# Designing a nanobody against a translation elongation factor-like protein

The target is a translation elongation factor-like protein from Candidatus Berkelbacteria.

Target sequence: MLDFMVYNNIEEIIKKGDKMVEGKNEGVFIGEITHFFPHVSAAVVKVESPIKIGDQIKIVAANGDQFEQEISSIQIDKKEIEEASVGDEIGLKVDQKVHQGMKVYKI

Starting nanobody, numbered sequentially along the chain: EVQLVESGGGLVQPGGSLRLSCAASGRTSSIDEMAWFRQAPGQEREFVAGIALSIGFTLYADSVRGRFTNSRDNSKNTLYLQMNSLRAEDTAVYYCAAIRLIRTGGGTYNYGDIYWGQGTLVTVSS

Co-folded model of the target and the binder:
């Protein structure tokens, strides 16, 4: 019984790993949008994979709507930055209107 | 209710500088963005510079990028616009705006309320 439960847990971990590999078809997951400021065209994202100015990204809504853009501006605390590291909470310039819950991928 | 009072406008020669101030009072804690707009005679009001208050993200119109700097003094509830290298085409009435965003269904944000100041005139002329 214990070996069966451990085995099932390992299979669940492997399936999560496969889901991470499957995420490569959309690109590397950057993070989820938590807020949008329309007058400055900025989305708030907590970064889960590194990004930099010039990267190509895809932004995807739960309903399947999506668009691609190049990263032109990343800011933390009123300052333009060239790249963002895992764990940073950033303002990301977006080319189109977005909303909370959209997912961002590096492609 | 939010009240905005602009100041600092005036007459300046081309190449000169001015610093505009926008003092906010009232229910300012609910404001999500602040921005400067301007309107020249016969023109529509156009975006100049903005800031998302909670994260400090700033955006400038292309026509002013590198010449104008938006900043804020939280202790005074005041938004500033430092305008350098002024040109004749910068002549306009400058308006401060404060925006409260209202979340609609599905996590979408829309404009809720936009509060405008009465404007301050900037004239750039020889």

Nothing here is measured in a lab: every structure and outcome is a computed prediction.

## F57I/G106A/Y111G

Is F57I/G106A/Y111G predicted to be a better binder, a worse one, or equivalent? Much worse, with no reliable pose. In the starting design, CDR2's F57 lies against target V40, A42, Q75, G91, L92 and K93. In CDR3, Y111 covers target P38 and H39, while G106 only grazes the target. Removing two rings probably leaves too much surface uncovered.

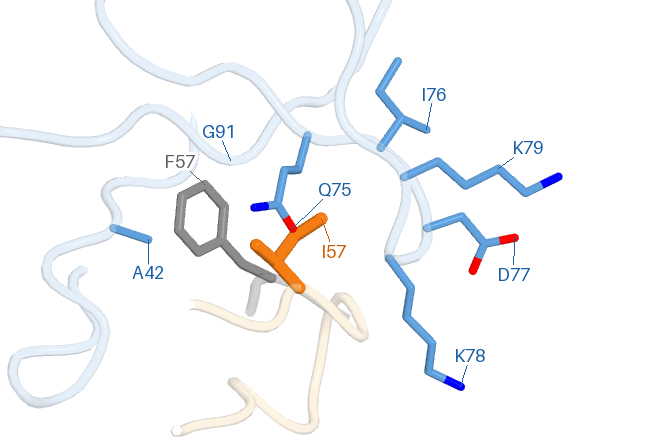
F57I overlaid on the earlier pose near target A42, Q75 and G91, with the old side chain gray, the new one orange and target residues blue. Here and below, any dashes link polar atoms that lie close in one sampled model; some don't hold up in repeat predictions, and the text doesn't count them.

## A52W/L59F/Y109S

Is A52W/L59F/Y109S expected to bind more weakly or more strongly than the working design, still our starting sequence? Far more weakly, most likely, and the model cannot place it with confidence. Originally, A52 touches target F37, L59 meets target V40 and K93, and Y109 rests on target H35. Tryptophan may crowd a space that fits alanine, though any of the three mutations could be responsible.

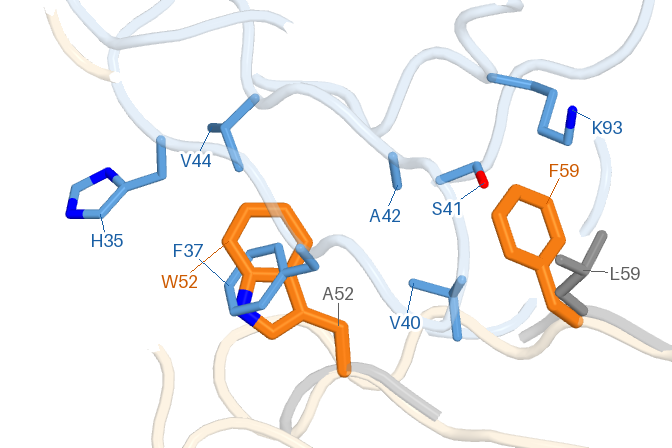
A52W and L59F overlaid on the earlier pose near target F37, V40 and K93.

## E33I/Y111V

Is E33I/Y111V modelled as a stronger binder than the working design? No, it is predicted to be much weaker, and its pose is uncertain. CDR1's E33 sits against target F37 and hydrogen-bonds to the target's H39 side chain and the backbone of H39 and V40. Isoleucine's side chain cannot make those bonds, and valine offers target P38 and H39 less surface than Y111.

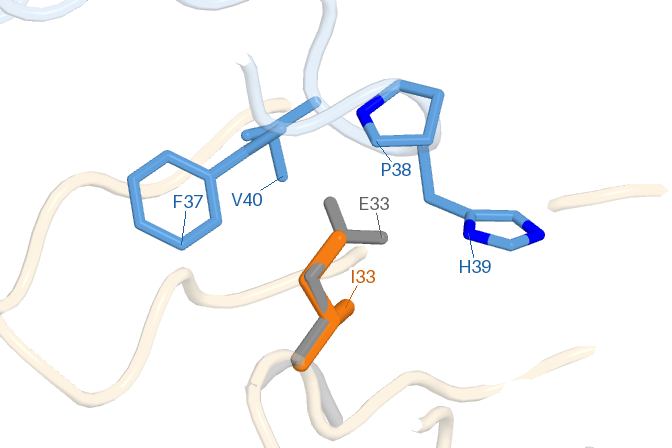
E33I overlaid on the earlier pose near target F37, H39 and V40.

## F57I/L59W/G107R

How does F57I/L59W/G107R compare? The prediction is far worse, with no dependable complex. The F57 ring is removed, L59 grows beside target V40 and K93, and arginine replaces a glycine whose backbone bonds to that of target Q100. Glycine can adopt bends that other residues resist, so that bond may suffer too.

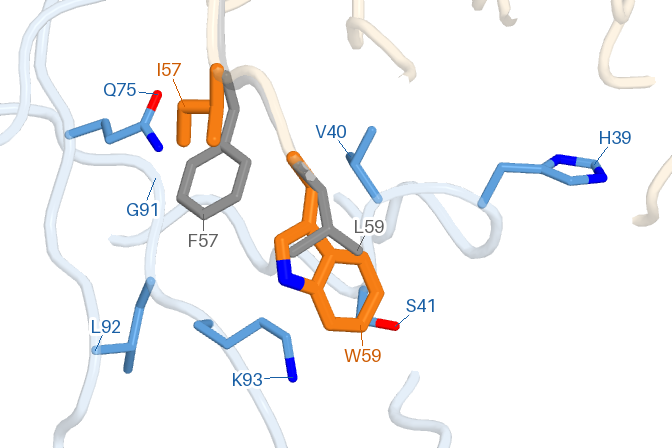
F57I and L59W overlaid on the earlier pose near target V40, Q75 and K93.

## F57L/Y109F

Would F57L/Y109F weaken or strengthen predicted binding? It most likely weakens it greatly, leaving no convincing pose. Position 109, beside target H35, loses only a hydroxyl. Leucine keeps position 57 hydrophobic but may not cover the patch around target A42 and G91 as a flat ring does. We keep the starting sequence.

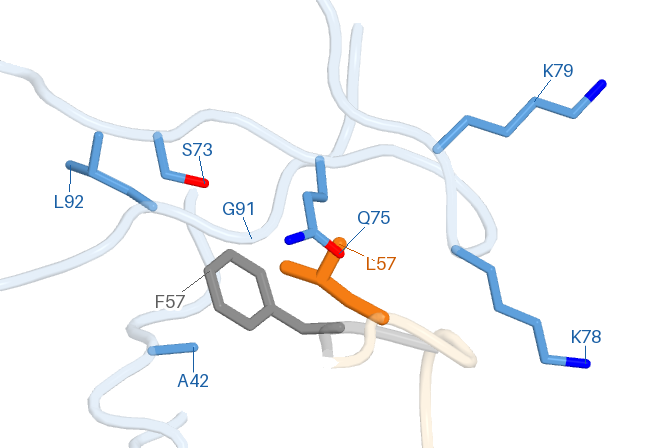
F57L overlaid on the earlier pose near target A42, Q75 and G91.

## Y109V/G112K

Is Y109V/G112K predicted to bind more strongly? Yes, it is. V109 gives up tyrosine's contact with target H35 and just brushes target F36. Where G112 had no lasting contact, lysine reaches target H39, packing against it and forming a hydrogen bond.

The binder's R103 also bonds to target H35, perhaps using the vacated room, and its D32 meets target F37. This becomes the working design.

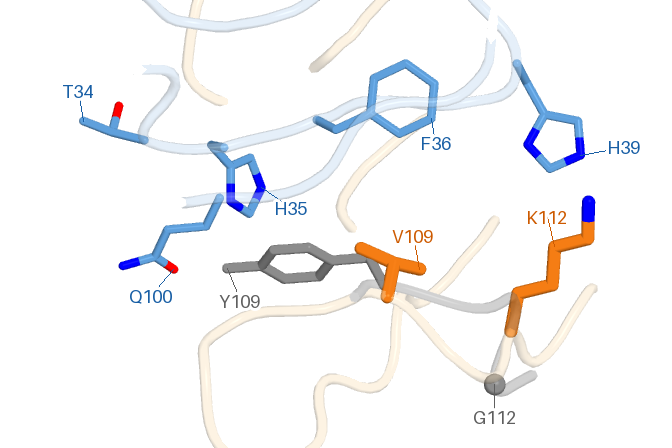
Y109V and G112K near target H35, F36 and H39.

## L59W/N110D

Is L59W/N110D better, worse or equivalent? Better, as modelled. Tryptophan keeps leucine's contacts with target V40 and K93, and its larger ring extends to target S73. Position 110 stays clear of the target, so any effect there is presumably indirect.

Elsewhere in the binder, F47 meets target H39 as K112 lets go, and R103 and G107 engage target Q100. Both mutations carry forward.

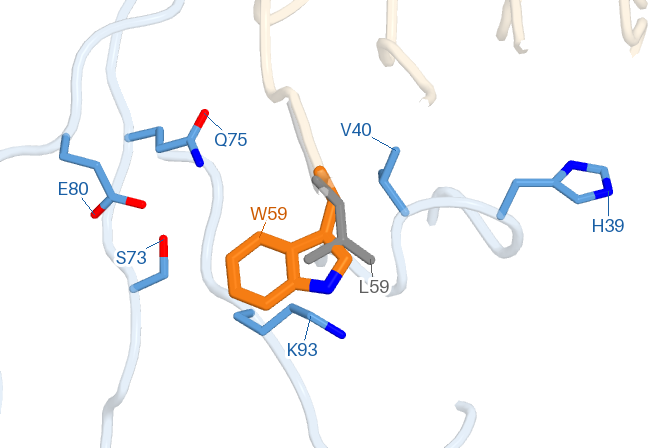
L59W near target V40, S73 and K93.

## F57N/I99L/G106L

Would F57N/I99L/G106L be expected to bind more weakly or more strongly? Much more weakly, the model suggests, and it finds no trustworthy pose. Small, polar asparagine seems a poor substitute for F57 against target V40 and A42. The other mutations reshape I99, which touches target H39, and add bulk at G106, whose backbone bonds to target H99.

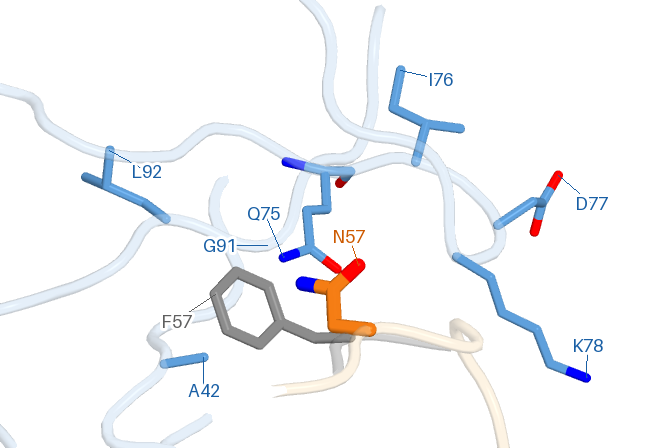
F57N overlaid on the earlier pose near target A42, Q75 and G91.

## L101Y/Y111F

Is L101Y/Y111F computed to be stronger than the working design? No, predicted binding is far weaker. Y101 keeps leucine's contact with target P38 and bonds to target H39, but leaves target F37. F111 retains neither tyrosine's packing on target P38 and H39 nor its hydrogen bond to the latter. The binder's R103 and G107 also release target Q100, suggesting that CDR3 shifts.

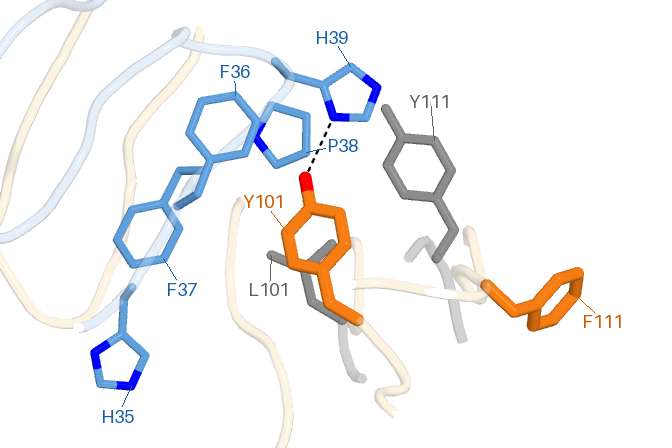
L101Y and Y111F near target F37, P38 and H39.

## E33Q/F57R

Where does E33Q/F57R land? Far below the working design in predicted binding, without a credible pose. Glutamine keeps E33's size, but swaps an accepting oxygen for a donor group, which may upset the bonds to target H39 and V40. Arginine brings positive charge to F57's patch, close to target K93.

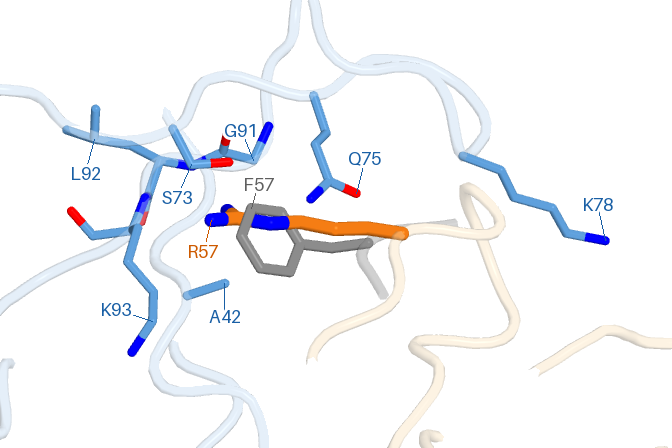
F57R overlaid on the earlier pose near target A42, Q75 and K93.

## E33M/G106L

Would E33M/G106L loosen or tighten modelled binding? It is expected to loosen it sharply, and no clear pose emerges. Methionine could still lie against target F37, but lacks the carboxylate that bonds to target H39 and V40. Leucine may also strain the G106 backbone where it bonds to target H99.

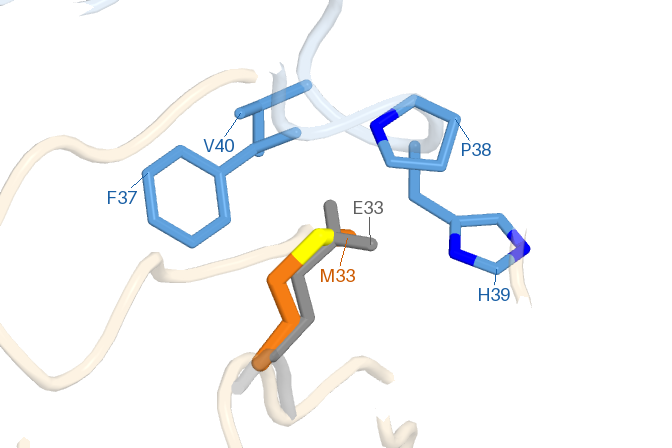
E33M overlaid on the earlier pose near target F37, H39 and V40.

## G56D/W59Y

Does G56D/W59Y improve computed binding? No, the prediction is much weaker and the placement unreliable. The binder's G56 makes a backbone-to-backbone bond with target K78. Aspartate could distort that arrangement or repel nearby target D77, while tyrosine changes the ring facing target V40, S73 and K93.

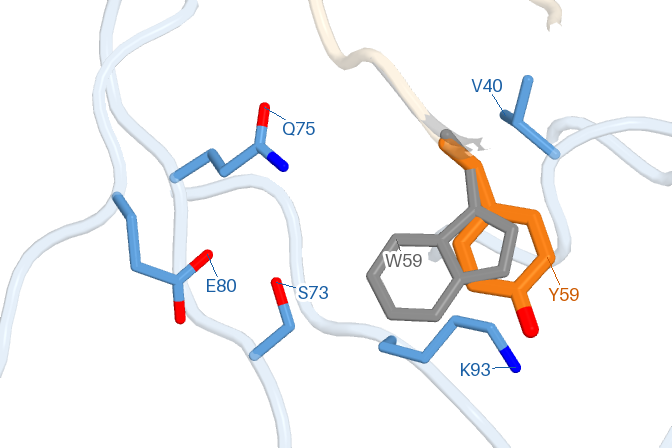
W59Y near target V40, S73 and K93.

## F57L/V109P

Is F57L/V109P better, worse or about the same? Far worse, as computed, with no settled pose. V109 only skims the target around F36 and P38, but proline could constrain CDR3. Losing F57's broad packing is the likelier cause, since every replacement tried there fares badly, albeit always alongside other mutations. The working design stays unchanged.

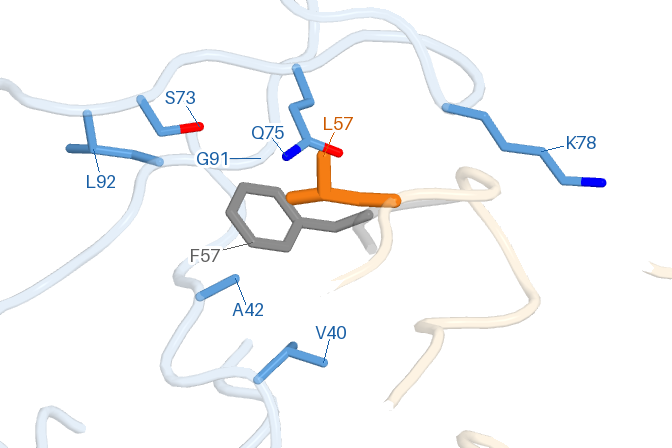
F57L overlaid on the earlier pose near target V40, A42 and Q75.

## R103Y/G106S

Is the predicted binding of R103Y/G106S weaker or stronger? Stronger, most likely. R103 touches and bonds to target Q100. Tyrosine keeps the touch, adds packing on target H35 and bonds to the backbone of target F36, so a ring with a polar tip seems to suit this spot.

S106 loses glycine's backbone bond to target H99, while the binder's V109 settles against target F36. We keep both mutations.

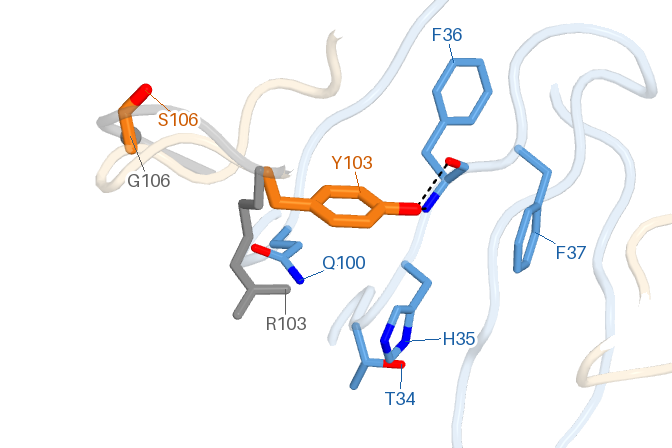
R103Y and G106S near target H35, F36 and Q100.

## T58L/W59L/Y111L

Is T58L/W59L/Y111L expected to be a stronger binder? Yes, the model predicts so. L58 keeps its backbone bond to target Q75 and adds contact with target K78, whose long carbon chain plausibly suits leucine. L59 holds target V40 and K93 but drops S73, and L111 abandons target P38 and H39.

The binder's T108 gains target H99, while its D32, F37 and F47 lose contacts. With so much lost, contacts alone do not explain the gain, but evidently neither W59 nor Y111 is essential. This is the new working design.

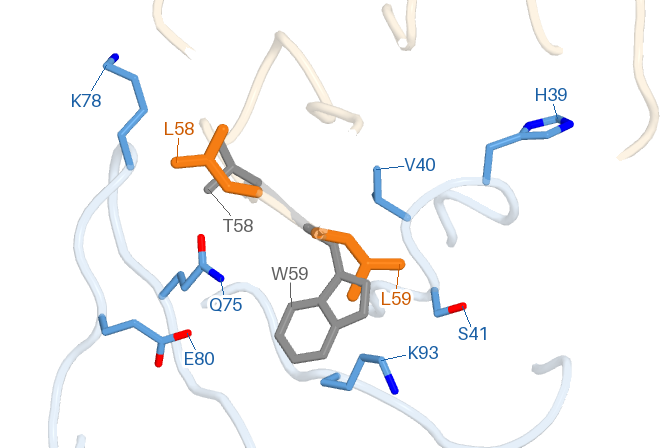
T58L and W59L near target V40, Q75, K78 and K93.

## L58T/T104S/V109T

How does L58T/T104S/V109T fare? Worse, by prediction. T58 still bonds to target Q75 but no longer touches target K78. The binder's I51 also leaves that lysine, and I55 and G56 lose their backbone bonds to target D77 and K78, hinting that leucine steadies this edge.

The more polar T109 keeps target P38 but loses F36. Position 104 makes no persistent contact in either form.

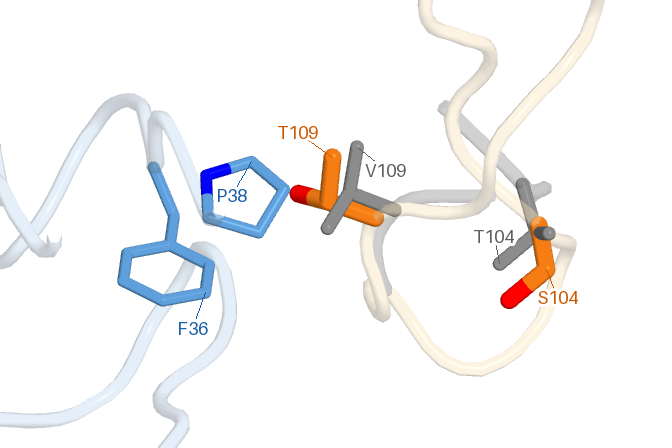
T104S and V109T with target F36 and P38.

## S54F/I99H/G107L

Is S54F/I99H/G107L predicted to bind more weakly or more strongly? Far more weakly, most likely. Where S54 grazes target F37, phenylalanine packs against target H35, F37 and V44. Histidine at binder position 99 adds target P38 to the existing H39 contact.

However, L107 loses the backbone bond to target Q100. The binder's E33 also loses its bond to the target H39 side chain, and I55 leaves target F37. The added bulk seems to displace more valuable interactions.

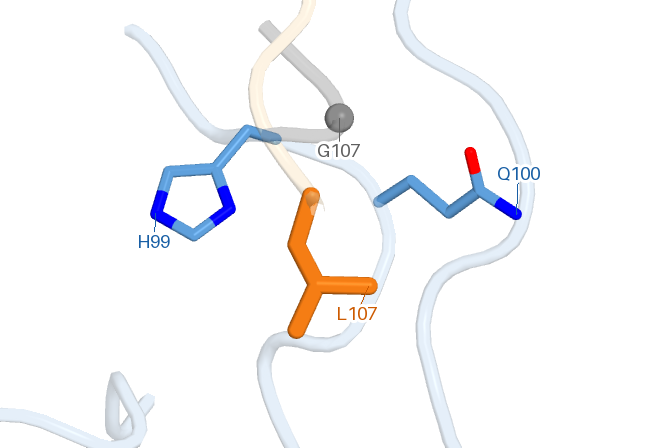
G107L near target H99 and Q100.

## S54K/L59P

Does S54K/L59P beat the working design? No, its modelled binding is much weaker. K54 gains packing on target H35 and F37, but P59 keeps only target V40, losing K93, and the binder's F57 slips off target V40. Proline may distort the strand that supports F57, though lysine could share the blame.

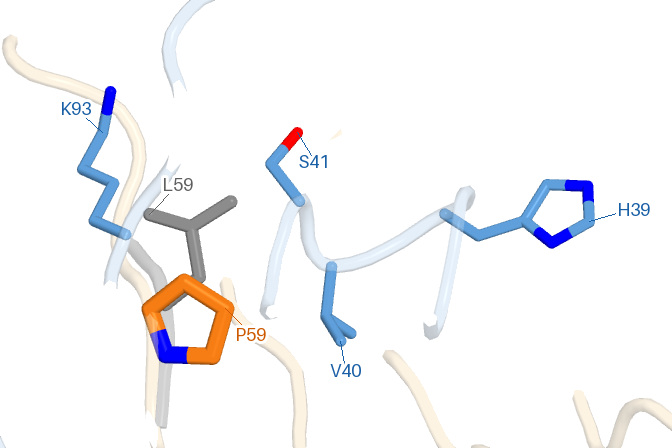
L59P near target V40 and K93.

## What this target wants from a binder

The best design is the one reached with T58L/W59L/Y111L. Relative to the start it carries T58L/R103Y/G106S/Y109V/N110D/Y111L/G112K, and it is predicted to bind far better, with a confidently modelled interface.

Final sequence: EVQLVESGGGLVQPGGSLRLSCAASGRTSSIDEMAWFRQAPGQEREFVAGIALSIGFLLYADSVRGRFTNSRDNSKNTLYLQMNSLRAEDTAVYYCAAIRLIYTGSGTVDLKDIYWGQGTLVTVSS

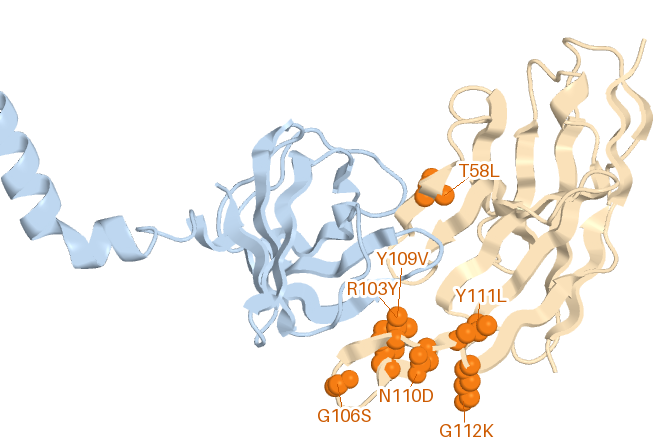
The final complex, with the target pale blue, the binder pale orange and side chains that differ from the start as orange spheres.

Mutations always come in groups here, so individual roles are inferred. The predictions favor keeping two binder anchors: the E33 carboxylate, bonded to target H39 and V40, and the F57 ring, spread across target V40, A42, Q75 and G91 to K93.

In CDR2, they favor small A52 and hydrophobic I55 against target F37, glycine at 56 and leucine at 58 along target K78, and leucine or tryptophan at 59 over target V40 and K93. In CDR3, they favor aliphatic I99, L101 and V109 around target F36 to H39, tyrosine at 103 against target H35, and glycine at 107 for the backbone bond to target Q100.

They argue against replacing either anchor, adding large side chains at binder positions 52, 54, 106 or 107, and placing proline at 59. Extra contacts do not appear to pay when they disturb the existing ones.